The target is a bacterial tail assembly chaperone, or possibly one domain of it. Its binding site is a hydrophobic patch, formed by helices and a loop and bordered by acidic side chains.

Target sequence: MGITIKPSDLKYKYPKGVVSRDVPKFSGKPDRAPFDRDDLYEILPMLAKVMDELGRDDGSTLHLIEDLMNRDLPRSIVAREEVFDFLVGCTREIIEEQ

Starting sequence of the 81-residue minibinder: QWKISTEQFADKLGKIAQRFAGIDFEKAKKVLREAVEVGVKGPLSFDEFARFVRERGLYMSEVIFARLHVRFRRLVARVLQ

The binder initially engages the site mainly through its fourth helix. Binder V63, A66, R67 and V70 cover a surface that includes target P74, I77, F86 and C90, while arginines along the helix pair with target D72, E93 and E97. All structures and binding effects are model predictions, and experiments could give different results.

Round 1 changes A to I at position 66 and R to M at position 73, and predicted affinity falls sharply. The variant cannot be placed reliably on the target. Originally, binder A66 rests against target P74 and F86, and binder R73 pairs with target D72. Crowding by the branched isoleucine is a plausible cause, though the lost charge is not tested separately here.

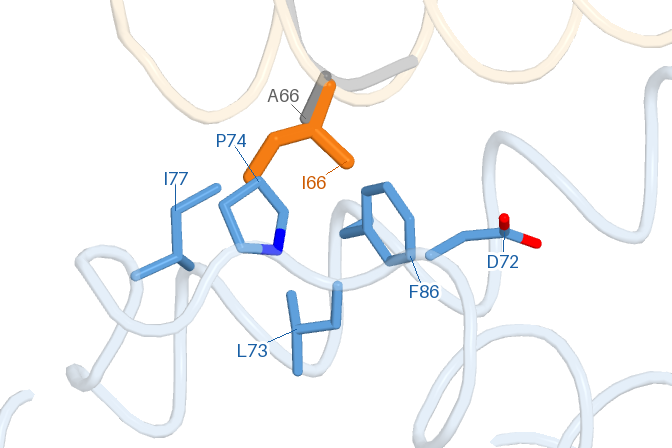
A to I at position 66, overlaid on the earlier pose, with the old side chain gray, the new one orange and target D72, L73, P74, I77 and F86 blue. Dashes in these pictures mark polar contacts in a single prediction; some don't hold up in repeat predictions, and the text doesn't count them.

Round 2 combines E to M at position 62 with V to F at position 63. Predicted binding is weaker, and no dependable binding mode emerges. Methionine cannot reproduce the hydrogen bond from binder E62 to target S76, and phenylalanine may be too large for the valine's place against target I77, E82 and F86.

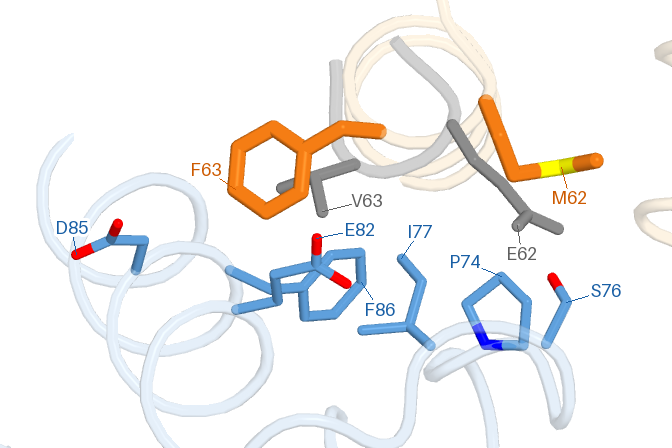
E to M at position 62 and V to F at position 63, with target S76, I77, E82 and F86.

In round 3, A to V at position 66 and R to K at position 78 give a much lower predicted affinity. The variant's position on the target is uncertain. Lysine keeps the charge that paired binder R78 with target E97, so added bulk against target P74 and F86 seems the likelier problem.

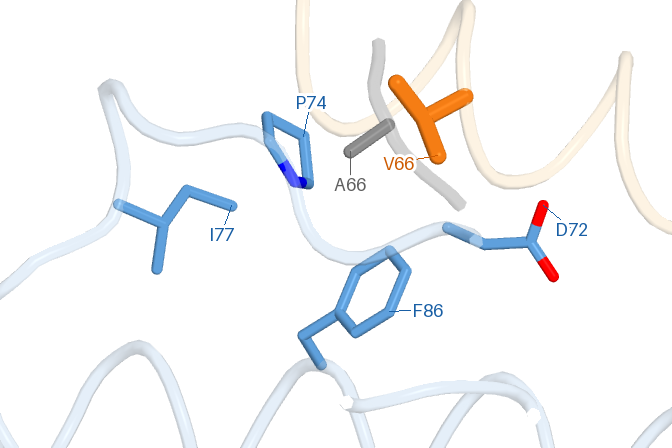
A to V at position 66, with target D72, P74, I77 and F86.

Round 4 makes a single mutation, E to R at position 62, and predicted affinity is about the same. The arginine still touches target I77 and trades the hydrogen bond to target S76 for a salt bridge with target E82. Binder R74 switches its bridge from target E97 to D72, and binder R78 also releases E97. These changes may offset one another, and the starting design remains the running best.

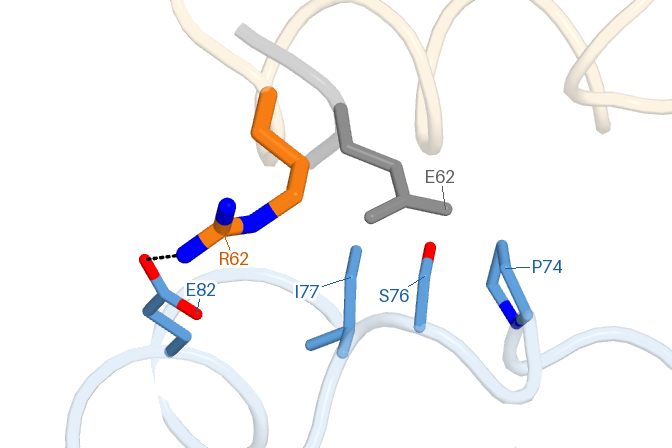
E to R at position 62, with target S76, I77 and E82.

Round 5, R to E at position 73, leaves predicted binding essentially unchanged. The salt bridge to target D72 disappears, and at target E97 a contact from binder R71 replaces the bridge from binder R74. Tolerance of a charge reversal suggests that position 73 contributes little. The mutation is not kept.

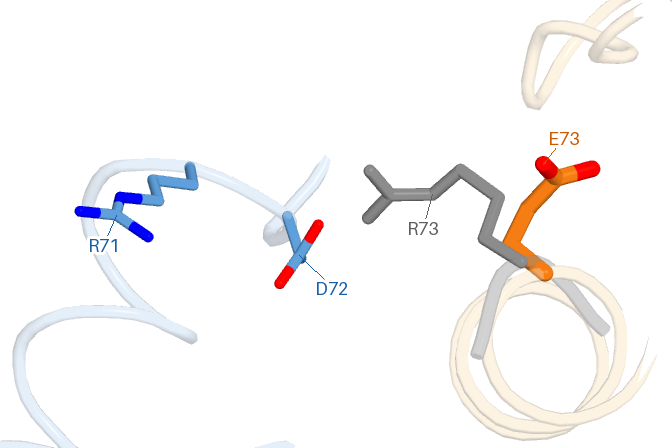
R to E at position 73, with the target's R71 and D72.

Round 6 changes R to K at both positions 71 and 73, and the variant is expected to be a stronger binder. Binder K71 pairs with target E97, whereas the arginine engaged target E93. Binder K73 preserves the bridge to target D72, and binder R78 loses its bridge to target E97. The shorter lysines may fit this acidic edge better, although neither can be credited alone. This variant becomes the running best.

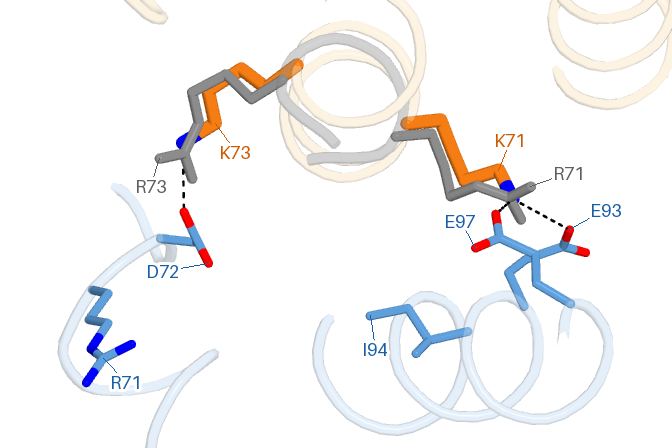
R to K at positions 71 and 73, with target D72, E93, I94 and E97.

Round 7 introduces F to I at position 46 and K to Y at position 71, and the predicted effect is negative. Binder I46, in the third helix, still meets target P74, but the tyrosine only grazes target E97. Loss of the lysine's salt bridge may outweigh a new contact between binder I16 and target E93.

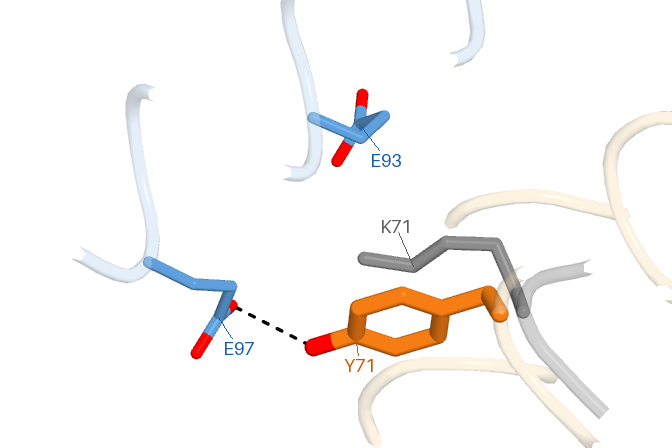
K to Y at position 71, with target E93 and E97.

With E to D at position 62 and R to P at position 74 in round 8, predicted affinity falls. The shorter aspartate loses the hydrogen bond to target S76 and scarcely reaches target I77. Proline gives up the arginine's contacts with target I94 and E97 and, lacking a backbone amide hydrogen, may also disturb the helix.

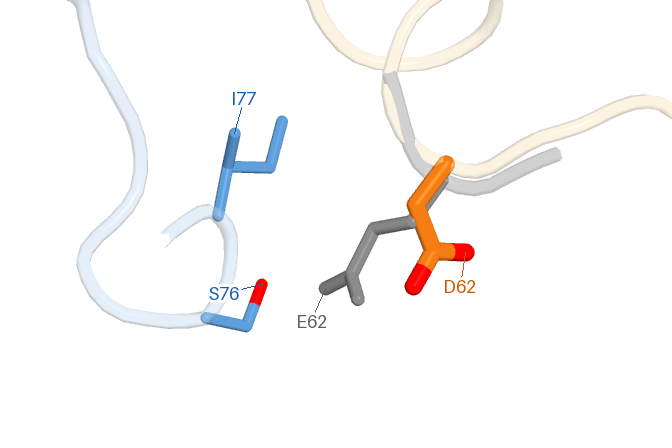
E to D at position 62, with target S76 and I77.

Round 9 changes W to P at position 2 and F to T at position 65, and predicted affinity rises. Position 2 lies in a loop and position 65 in the fourth helix, and neither consistently touches the target before or after. Binder E62 gains packing against target S76, but the contacts do not clearly explain the improvement. Both mutations are carried forward.

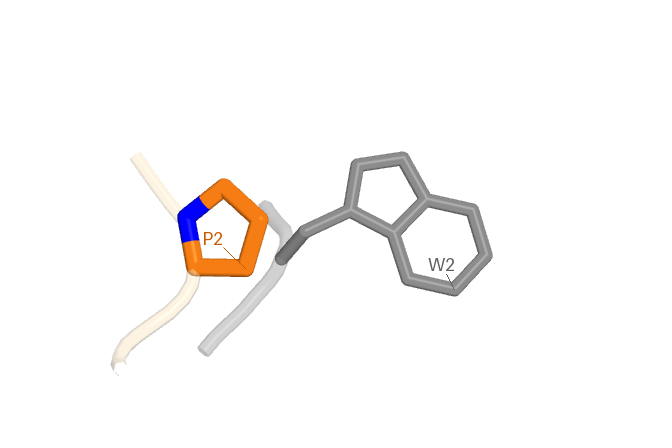
W to P at position 2, with the old binder overlaid on the new pose and no target residue nearby.

Round 10 pairs V to F at position 70 with R to V at position 78, and predicted binding is weaker. The phenylalanine reaches target L68 and I94 but loses the contact with target F86. Binder V78 cannot form the bridge to target E97 that R78 has regained in the running best. New salt bridges from binder R67 and R74 to target D85 and E97, respectively, apparently do not compensate.

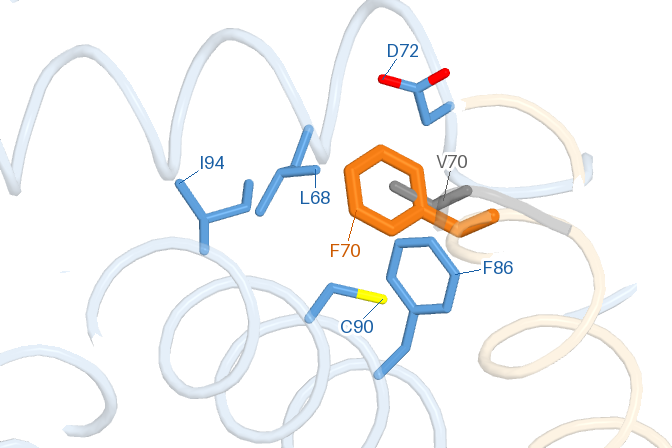
V to F at position 70, with target L68, D72, F86, C90 and I94.

In round 11, K to F at position 71 and R to F at position 74 have a strongly negative predicted effect. The rings lie against target E93, I94 and E97, but two positive charges are removed from beside an acidic surface. Although binder K12 picks up target E97, binder F46 leaves target P74 and binder V63 leaves target F86, suggesting a shift away from the hydrophobic patch.

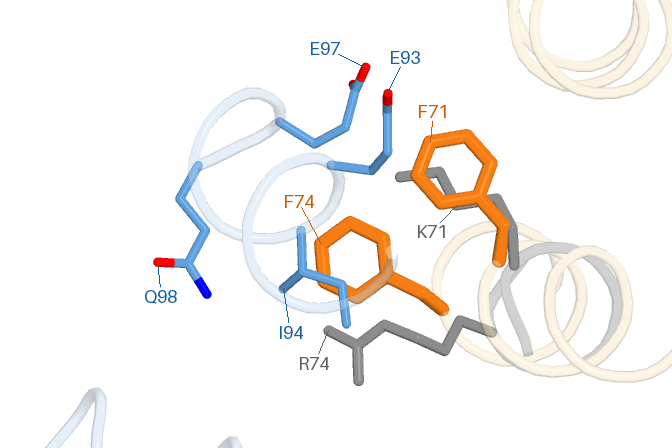
K to F at position 71 and R to F at position 74, with target E93, I94, E97 and Q98.

Round 12 changes V to W at position 70 and R to V at position 74. The variant is expected to be a weaker binder. Tryptophan adds contacts with target L68, E93 and I94 but, like phenylalanine, loses target F86, while binder V74 no longer reaches target I94. Binder R67 and K71 gain bridges to target D85 and E93, respectively, so additional contacts need not mean a better fit.

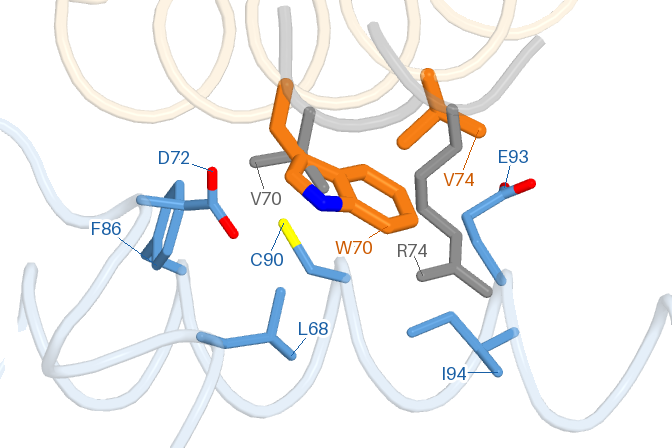
V to W at position 70 and R to V at position 74, with target L68, F86, E93 and I94.

Round 13 introduces R to H at position 19 and V to H at position 63, and predicted affinity is far lower. In the running best, binder R19 reaches from the first helix to pair with target E93, a bridge that the shorter, mostly neutral histidine loses. Binder H63 touches target D85 and F86 but gives up target I77 and E82, and binder E62 stops packing against target S76. A polar ring may suit this hydrophobic spot poorly, though either mutation could be responsible.

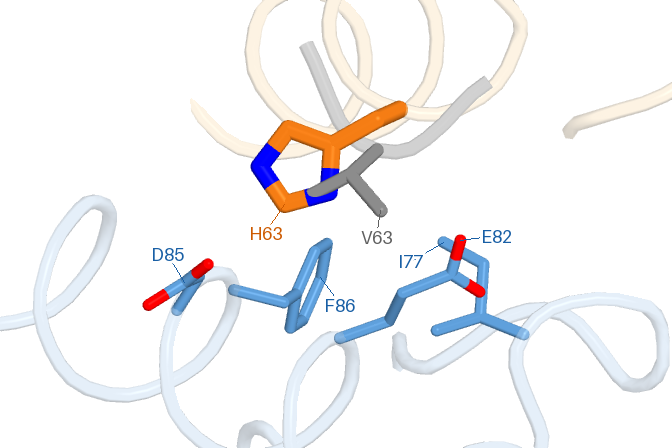
V to H at position 63, with target I77, E82, D85 and F86.

With A to F at position 66 and R to I at position 74 in round 14, predicted binding is much weaker. No well-defined complex emerges. The aromatic ring probably cannot fit where alanine meets target P74 and F86, and replacing the arginine beside target I94 may add to the cost.

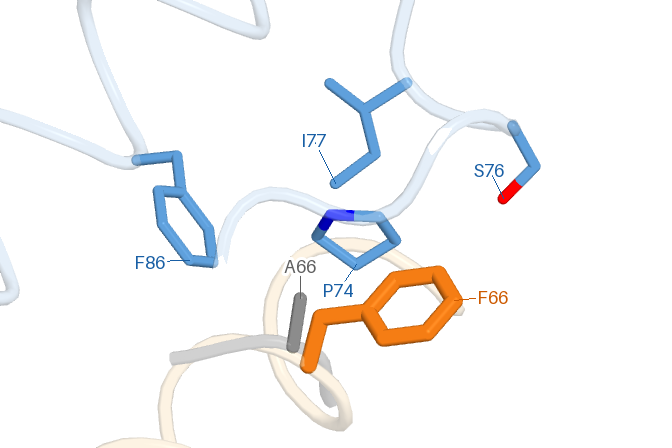
A to F at position 66, with target P74, S76, I77 and F86.

Round 15 changes only F to A at position 9, and predicted affinity is higher. Neither residue at this first-helix position makes a lasting target contact. Elsewhere, binder R67 gains a salt bridge with target D85 and binder V70 reaches target L68, while binder E62 loses packing against target S76. The benefit is presumably indirect, perhaps through a change in how the binder's helices settle together. The mutation joins the running best.

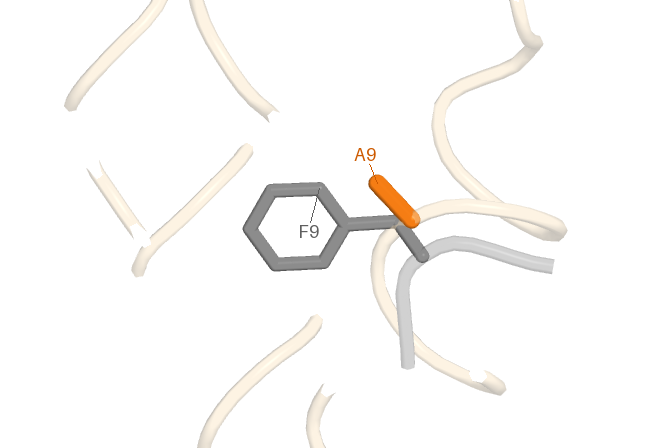
F to A at position 9, with no target residue close enough to show.

In round 16, A to G at position 66 makes no appreciable difference to predicted affinity. Glycine only brushes target P74 and F86, and binder R67 loses its bridge to target D85. Renewed packing of binder E62 against target S76 and a bridge from binder R74 to target E97 may compensate. The running best keeps alanine.

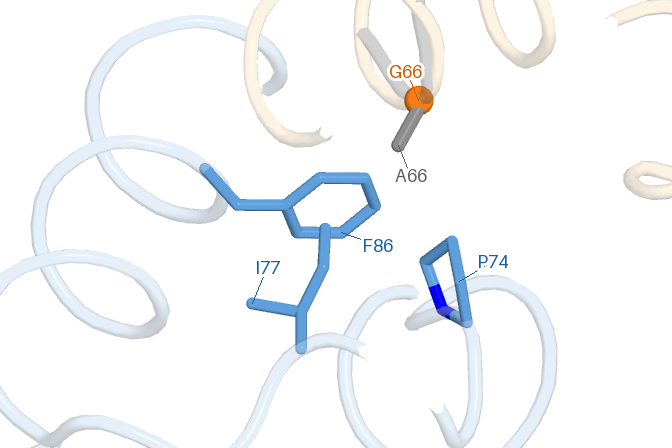
A to G at position 66, with target P74, I77 and F86.

Round 17 combines A to L at position 66 with K to E at position 71, and predicted affinity falls steeply. The variant has no reliable docked arrangement. Leucine probably crowds target P74 and F86, while glutamate would face like charges at target E93 and E97, both of which pair with binder K71 in the running best.

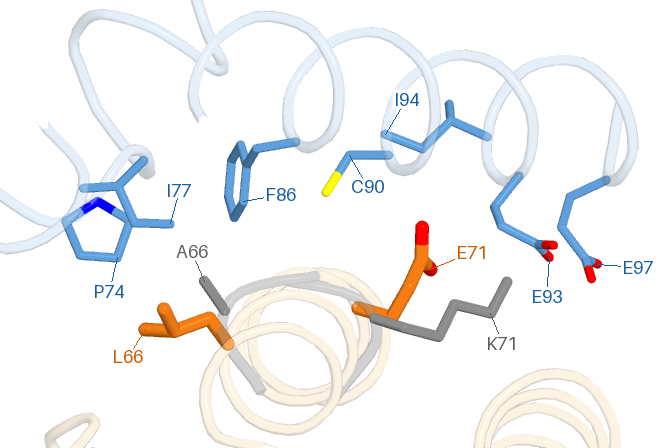
A to L at position 66 and K to E at position 71, with target P74, F86, E93 and E97.

Round 18 changes A to V at position 66 and R to V at position 74, giving what is expected to be a much weaker binder. Both valines keep the earlier contacts, with binder V66 adding target D72 and binder V74 adding target E97. Binder K12 also gains a bridge to target E97. However, binder R19 loses target E93, binder F46 loses target P74, and binder E62 moves from target I77 to P74. This pattern suggests that the binder is displaced.

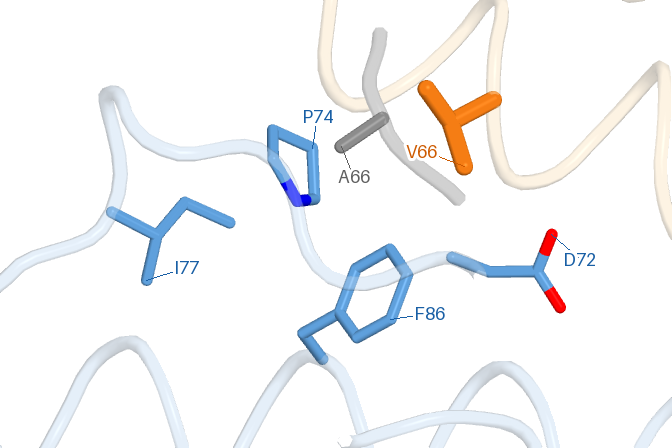
A to V at position 66, with target D72, P74, I77 and F86.

Round 19 brings R to H at position 19 and A to W at position 66, and the predicted effect is strongly negative. The bound geometry cannot be assigned with confidence. Tryptophan likely overfills the space at target P74 and F86, and histidine is unlikely to preserve the bridge to target E93.

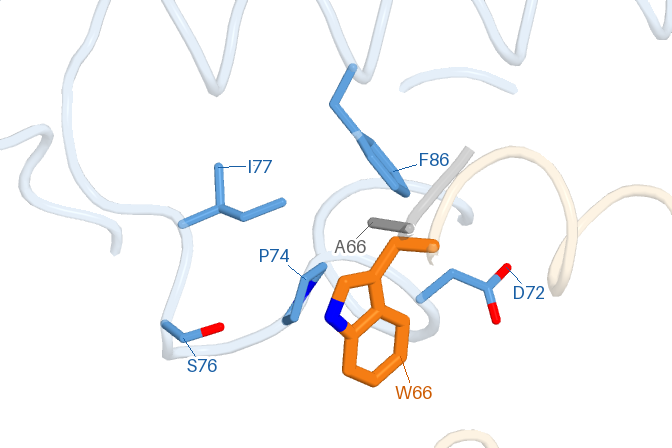
A to W at position 66, with target D72, P74, S76, I77 and F86.

The overall best is the design from round 15. It carries W to P at position 2, F to A at position 9, F to T at position 65, and R to K at positions 71 and 73. Its predicted affinity is far higher than that of the start, and its interface is modelled with confidence.

Its sequence: QPKISTEQAADKLGKIAQRFAGIDFEKAKKVLREAVEVGVKGPLSFDEFARFVRERGLYMSEVITARLHVKFKRLVARVLQ

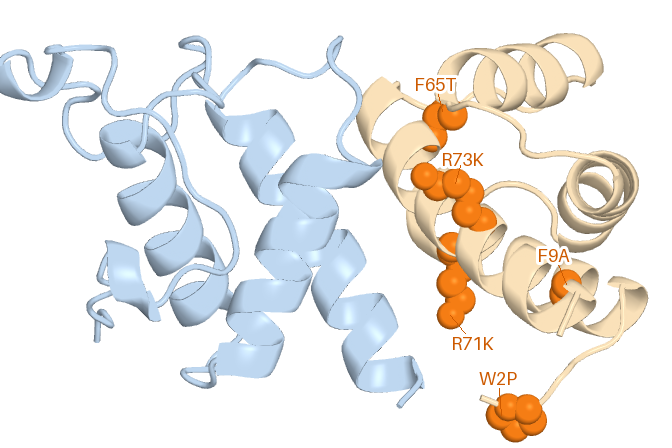
The whole final complex, with the target pale blue, the binder pale orange and side chains that differ from the start as orange spheres.

For this target, the predictions favor a helix with compact nonpolar side chains at its center: binder V63, A66 and V70 around target F86, flanked by binder F46 on target P74. Position 66 appears to need a very small residue. Alanine and glycine perform alike, whereas every variant with a larger residue has much weaker predicted binding, although each also carries a second mutation. With the same caveat, rings at positions 63 and 70 are disfavored.

Around this center, the predictions favor positive charges facing the acidic border: binder R67 at target D85, binder R19 at target E93, and binder K71 at target E93 and E97. Binder R74, beside target I94, and binder R78, at target E97, also seem worth keeping, since every paired mutation that replaces either lowers predicted affinity. Positions 62 and 73 each tolerate a charge reversal, and replacing aromatic residues outside the interface, at position 9 and jointly at positions 2 and 65, raises predicted affinity. The main things the predictions advise against are added bulk over the hydrophobic patch and loss of positive charge opposite target E93 and E97.